# Side-chain replacements in a minibinder against ribosomal protein uL29

The binder covers a mostly helical surface of bacterial large ribosomal subunit protein uL29, where lysines and arginines surround a small patch of alanine and leucine.

Target sequence: MKAKEVRELTLEEIRQKERDLREEIFNLKFRFSSGQLEDPSRIKIAKRDLARVLSILKEKEKDVKS

Starting binder, 89 residues: SPELTAALKVLIDDAFEAARGPVEKAWEARRRGIDDEEAFDNALAEVFAIASDNFDRLVLREPERFGKFSDEEVPELLVDIIEAKLLSQ

Computed backbone of the complex, before any changes:
């Protein structure tokens, strides 16, 4: 998911995306550890998406406080 | 936690080395005074993914020391440290 797309979301939508990505990463890690994940690169992709979401969420929360 | 922050900084330094391509692209744009938002976001994401993977391995190796940190605290600290380092060159 591109950073531009995340920036178009509301704060509430971005927070929900964060929660969804954290759950996805947890589930992917669990499937990997139990031998049920064929492609571990999916974990890296999800972590990259989470980093984009966290960075933009931090920007928006900073703007609201100022 | 100072112990967590110190460990993450080491992992982030290693991740910057591993992600030289995206990191150098972002720093080059900054040196030219260009606001390349995409390059910055890509470097942040690549360094984060590498450092996060390495922290997961560290937790497996030393669960008594690092298994206690929340899945909310670690990603937020990673983003903060990586952003500061990207901006500082």
């Amino acid at each position: 998911m591109k950073a531009k797309e995340v920036r178009e979301l509301t704060l509430e939508e971005i927070r929900q995306k964060e929660r969804d990505l954290r759950e996805e990463i947890f589930n992917l890690k669990f499937r990997f550890s139990s031998g049920q994940l064929e492609d571990p690169s999916r974990i890296k992709i999800a972590k990259r998406d989470l980093a984009r979401v966290l960075s933009i969420l931090k920007e928006k929360e900073k703007d609201v406080k100022s | 936690s100072p112990e967590l922050t110190a460990a993450l900084k080491v992992l982030i330094d290693d991740a910057f080395e591993a992600a030289r391509g995206p990191v150098e692209k972002a720093w080059e744009a900054r040196r030219r005074g260009i606001d390349d938002e995409e390059a910055f976001d890509n470097a942040l994401a690549e360094v984060f993914a590498i450092a996060s993977d390495n922290f997961d391995r560290l937790v497996l190796r030393e669960p008594e020391r690092f298994g206690k940190f929340s899945d909310e605290e670690v990603p937020e600290l990673l983003v903060d440290i990586i952003e500061a380092k990207l901006l500082s060159q």

All structures and effects here come from computation, not from experiment. Each mutant is built on and compared with the reference, meaning the best design so far, and every replacement is in the binder.

## P to V at position 75

P75, in helix 3, only grazes target R22 and L54. Modeling suggests that with valine here the binder loses affinity, so proline stays. The mutant has no reliable pose to inspect. Proline may matter more for shaping the helix near the preceding loop than for its light contacts.

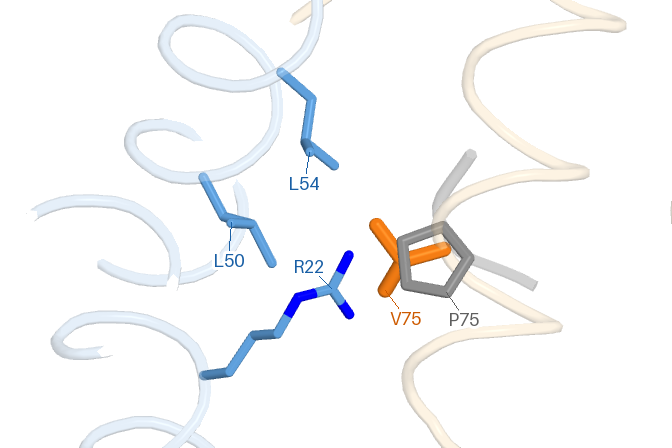
P to V at position 75, with the old side chain gray, the new one orange, and target R22, L50 and L54 blue. Here and below, any dashes link polar atoms that lie close in one sampled model; the text goes by what most predictions agree on, which may be fewer bonds.

## S to Q at position 52

S52, in helix 2, lies against target K47 and hydrogen-bonds to it. The glutamine replacement is predicted to be affinity-reducing and is dropped. Its binding geometry is uncertain, but a longer side chain plausibly cannot make the same bond in so little space.

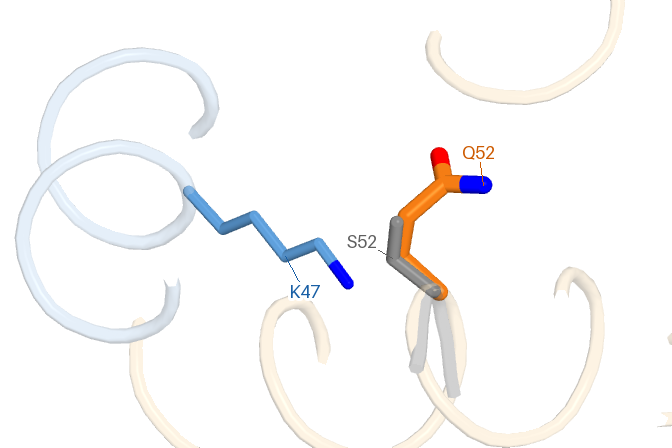
S to Q at position 52, beside target K47.

## D to I at position 56

D56, in helix 2, forms salt bridges with target K29 and K47. According to the structural model, isoleucine greatly decreases binding, so aspartate stays. No dependable complex emerges. The likely cost is placing a hydrocarbon where the lysines had a negative partner.

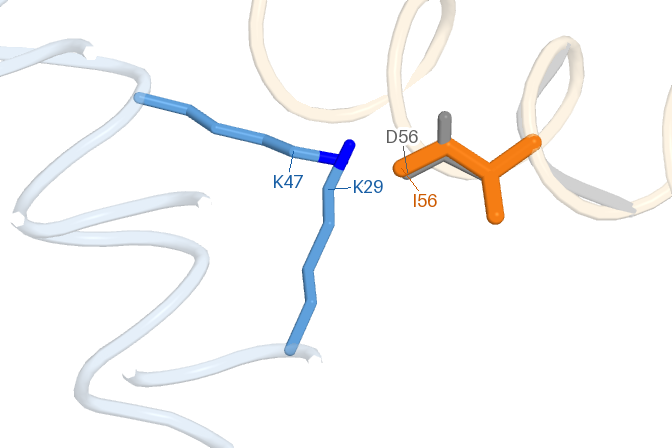
D to I at position 56, overlaid on the reference pose with target K29 and K47.

## F to L at position 48

F48, in helix 2, rests on target K47 and A51. Relative to the reference, leucine seems to disfavor complex formation in the model and is not kept. The mutant cannot be placed with confidence. Leucine is still hydrophobic, but probably covers the alanine and the lysine's carbon chain less well than a broad ring.

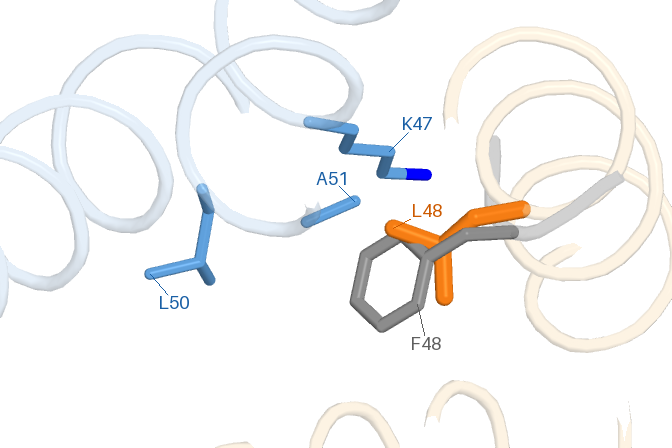
F to L at position 48, with target K47, L50 and A51.

## D to Q at position 56

Here the aspartate that pairs with target K29 and K47 becomes a neutral amide. Modeling suggests that the binder loses affinity, and the starting design remains the reference. The pose is again unreliable. Since both glutamine and isoleucine fall short, this site appears to need negative charge, with polarity alone only softening the loss.

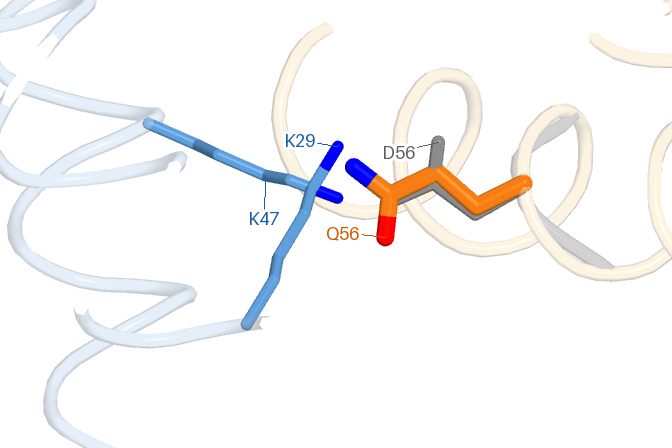
D to Q at position 56, overlaid on the reference pose with target K29 and K47.

## K to E at position 25

K25, in helix 1, has no lasting contact with the target. The glutamate replacement is predicted to be strongly affinity-enhancing, and this mutant becomes the reference.

E25 makes no lasting contact either. Elsewhere, binder D41 moves its salt bridge from target R7 to R52 and packs there, binder A49 settles against target K44, and binder N42 loses its hydrogen bond to target R52. These shifts do not clearly explain so large a gain. Longer-range attraction to the basic surface, or a better charge balance within the binder, might contribute.

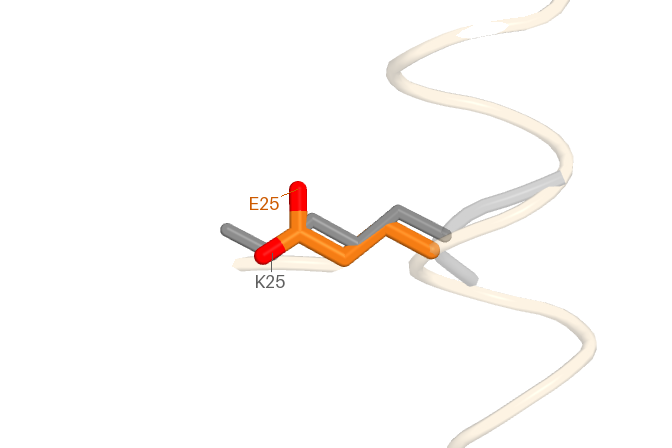
K to E at position 25, with no target residue near enough to draw.

## E to Q at position 76

In the new reference, E76 in helix 3 pairs with target R22 but also sits near the like charge of target E18. According to the structural model, glutamine increases binding, and it is carried forward with E25.

Q76 only brushes target L54 and K58. Binder D41 returns from target R52 to R7, and binder E72 gains a backbone hydrogen bond to target R22. Relief from repulsion probably outweighs the lost salt bridge.

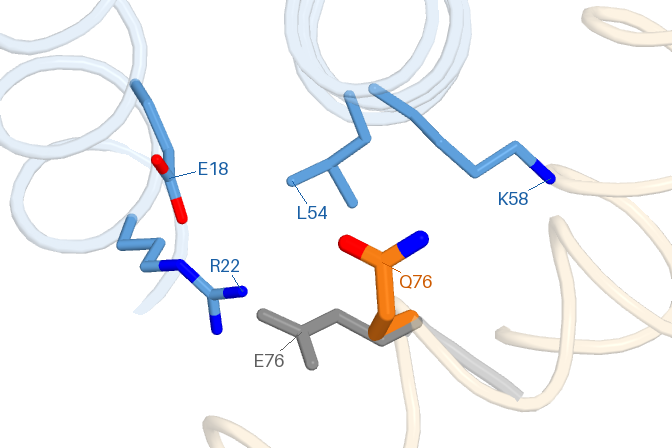
E to Q at position 76, with target E18, R22, L54 and K58.

## D to H at position 71

D71, in the loop before helix 3, hydrogen-bonds through its backbone to target R22. Relative to the reference, histidine seems to leave predicted complex formation unaffected and is not adopted. H71 has no persistent target contact, while binder P75 now leans on target R22, which may compensate.

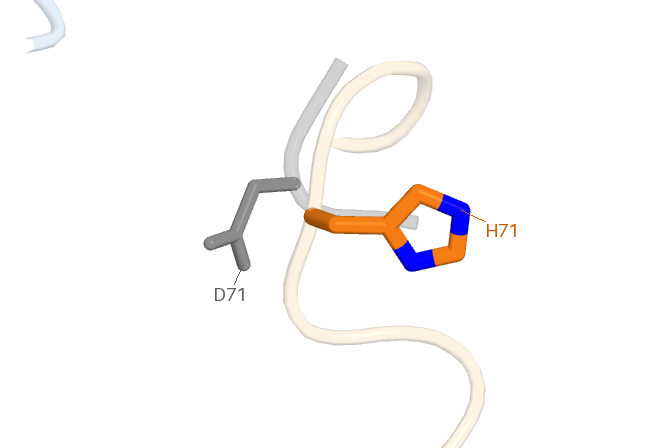
D to H at position 71, with no target residue near enough to draw.

## E to V at position 72

Loop residue E72 lies against target R22 and makes a backbone hydrogen bond to it. Modeling suggests that with valine the binder retains about the same affinity, so the reference stands. V72 hardly reaches that arginine, which implies that the original contacts contribute little.

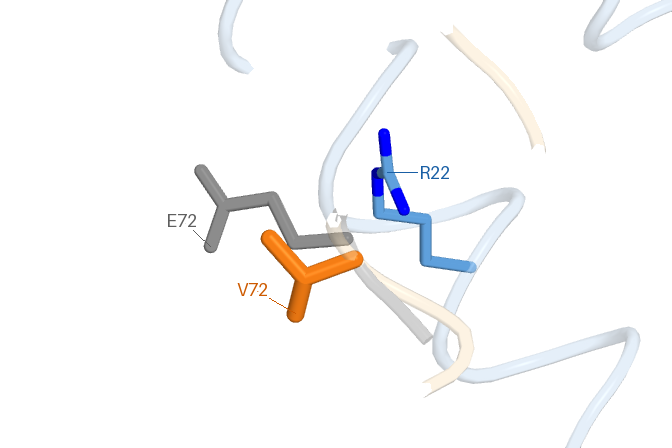
E to V at position 72, beside target R22.

## E to R at position 72

This replacement reverses the charge of E72, next to target R22. It is predicted to be affinity-neutral, and glutamate stays. R72 gives up the packing but keeps the backbone hydrogen bond, which needs no particular side chain. As with valine, charge here seems unimportant.

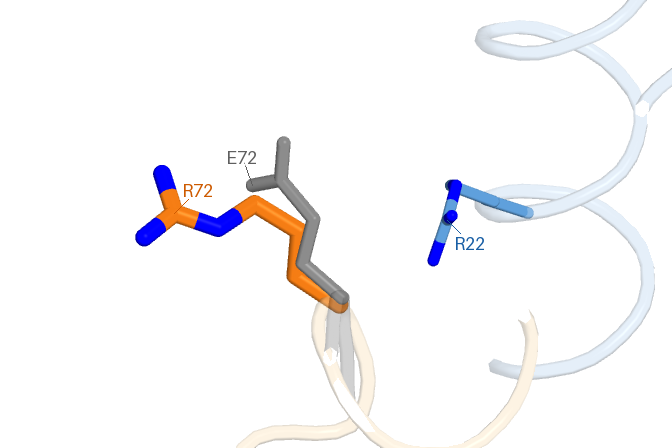
E to R at position 72, beside target R22.

## L to Y at position 44

L44, in helix 2, sits against target A51. According to the structural model, tyrosine sharply decreases binding, so leucine is kept.

Y44 touches target A51 and S55 and hydrogen-bonds to the backbone of that alanine. However, binder F48 shifts from target K47 to L54, binder D41 switches from target R7 to R52, and binder E72 loses its bond to target R22. The bulky ring likely gains its own contacts by pushing the surrounding interface out of position.

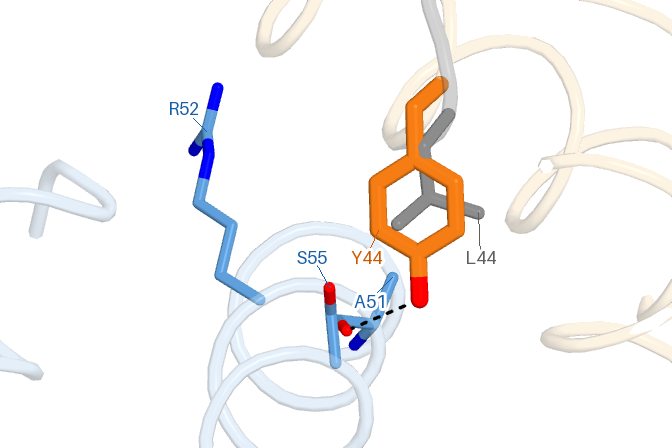
L to Y at position 44, with target A51, R52 and S55.

## A to Q at position 49

A49, in helix 2, contacts target K44. Relative to the reference, glutamine seems to disfavor the modeled complex and is set aside. Q49 reaches target K44, K47 and R48, hydrogen-bonding to the last. Yet the salt bridges from binder E46 to target R48 and from binder D41 to target R7 disappear, so it may displace better interactions than it supplies.

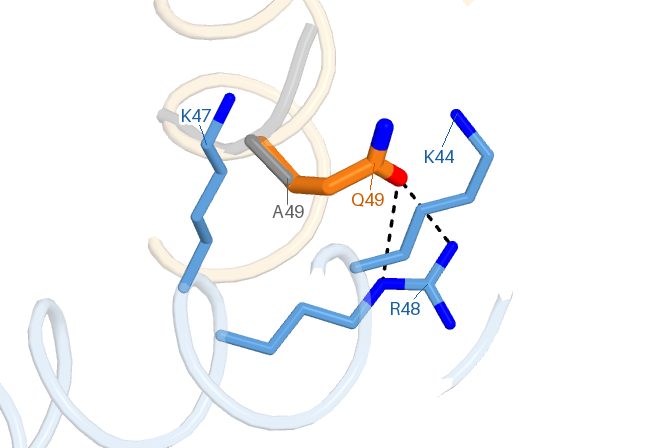
A to Q at position 49, with target K44, K47 and R48.

## D to R at position 80

D80, in helix 3, forms a salt bridge with target K58. Modeling suggests that the binder retains its affinity with arginine, and the reference is unchanged. R80 only skims that lysine, while binder E38 gains a salt bridge with target K2. The new pair may offset the loss, or the old one may be dispensable.

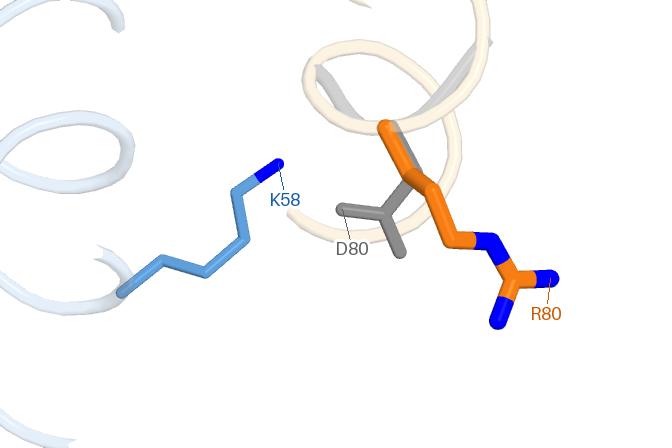
D to R at position 80, beside target K58.

## D to Q at position 14

D14, in helix 1, has no stable partner on the target. Glutamine is predicted to be affinity-neutral and is not carried forward. Q14 also stays clear of the interface, and the result suggests that not every negative charge on the binder matters.

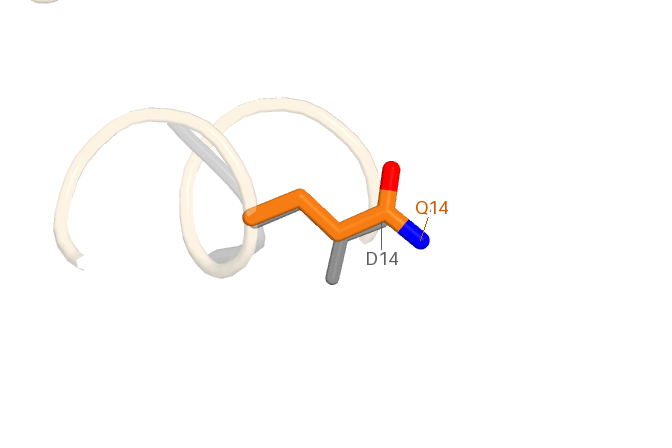
D to Q at position 14, with no target residue near enough to draw.

## D to S at position 80

The aspartate paired with target K58 now becomes a small, neutral serine. According to the structural model, binding is essentially unaffected, so D80 remains. S80 makes only glancing contact with the lysine. Together with the arginine mutant, this points to a dispensable salt bridge, perhaps because binder E83 also pairs with target K58.

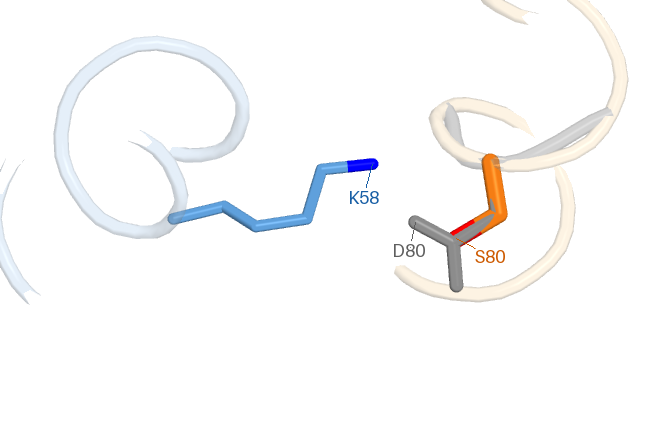
D to S at position 80, beside target K58.

## D to V at position 71

D71, whose backbone bonds to target R22, is exchanged for a branched hydrophobic residue. Relative to the reference, valine seems to leave computed complex formation unchanged and is not kept. V71 scarcely meets the arginine, and binder P75 moves against it, as in the histidine mutant. These edge contacts appear interchangeable.

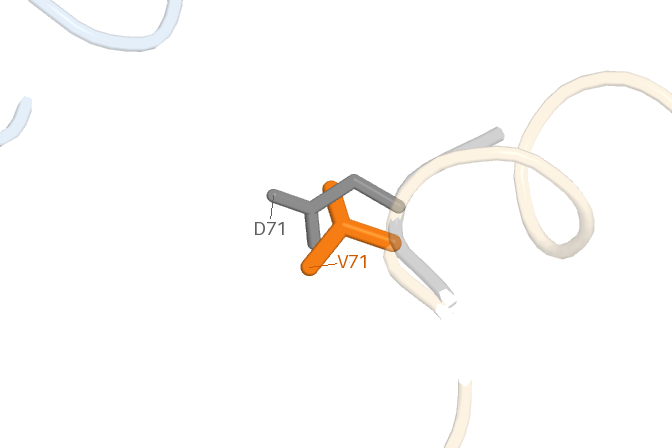
D to V at position 71, with no target residue near enough to draw.

## S to K at position 52

Lysine replaces the serine that touches and hydrogen-bonds to target K47. Modeling suggests that the binder loses a great deal of affinity, so serine stays. There is no trustworthy pose. Lysine probably crowds the site as glutamine would, and positive charge near target K29 and K47 could explain the larger penalty.

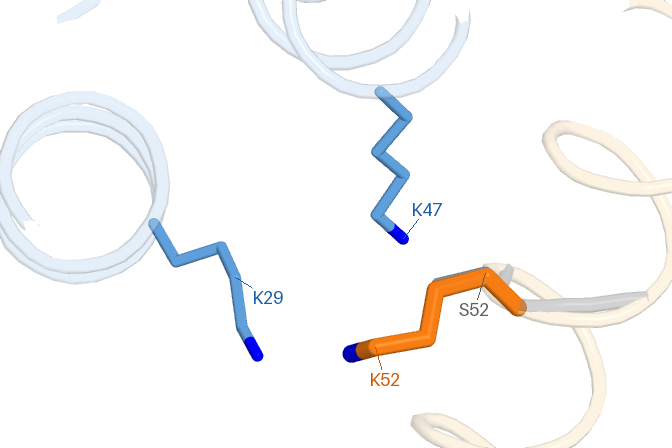
S to K at position 52, overlaid on the reference pose with target K29 and K47.

## D to S at position 41

D41, in helix 2, touches target A3 and forms a salt bridge with target R7. Serine is predicted to be affinity-enhancing, and this mutant becomes the reference.

S41 hydrogen-bonds to target R52. Binder E37 now rests on target A3, binder E38 bonds to the backbone of target K4, and binder P75 meets target R22. The smaller side chain may let this end of helix 2 sit closer, while binder E37 still pairs with target R7.

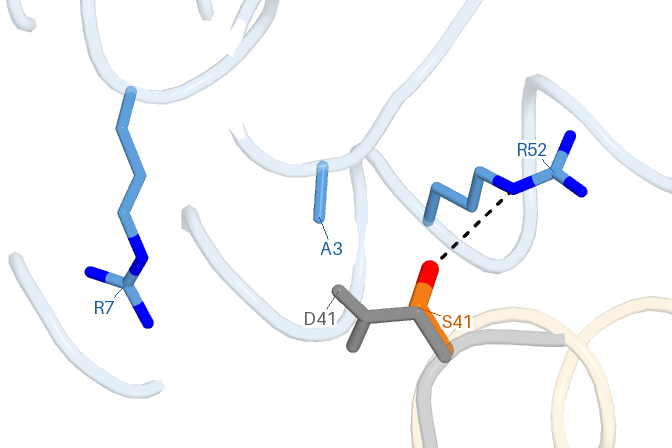
D to S at position 41, with target A3, R7 and R52.

## The best design and what the target favors

The top-ranked design combines K to E at position 25, E to Q at position 76 and D to S at position 41. It is predicted to bind far better than the start, with a confidently modeled interface.

Final sequence: SPELTAALKVLIDDAFEAARGPVEEAWEARRRGIDDEEAFSNALAEVFAIASDNFDRLVLREPERFGKFSDEEVPQLLVDIIEAKLLSQ

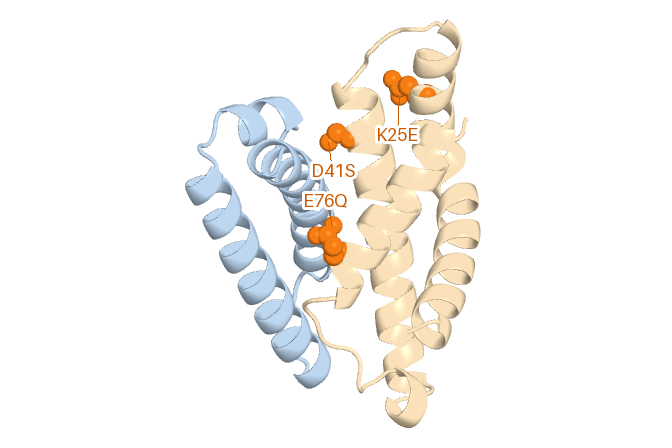
The final complex, with the target pale blue, the binder pale orange and side chains that differ from the start as orange spheres.

The predictions favor a binder whose helix 2 places acids against the target's basic residues. The clearest case is D56, between target K29 and K47. Binder E37, E46 and D53 also form salt bridges, and V79 and E83 extend the interface along helix 3, though none of these is varied here.

In the center, the models favor a close fit: leucine at binder position 44, phenylalanine at 48, alanine at 49 and serine at 52. Around it they prefer a small polar residue at 41, proline at 75 and a neutral amide at 76. Glutamate at 25 is strongly favored despite lacking direct contact, while positions 14, 71, 72 and 80 tolerate losing their acids, so placement seems to matter more than total charge.

The predictions argue against neutralizing binder position 56, putting an acid beside target E18, or bringing positive charge to binder position 52. They also disfavor extra bulk at binder positions 44, 49 and 52, even where the larger side chain makes new contacts.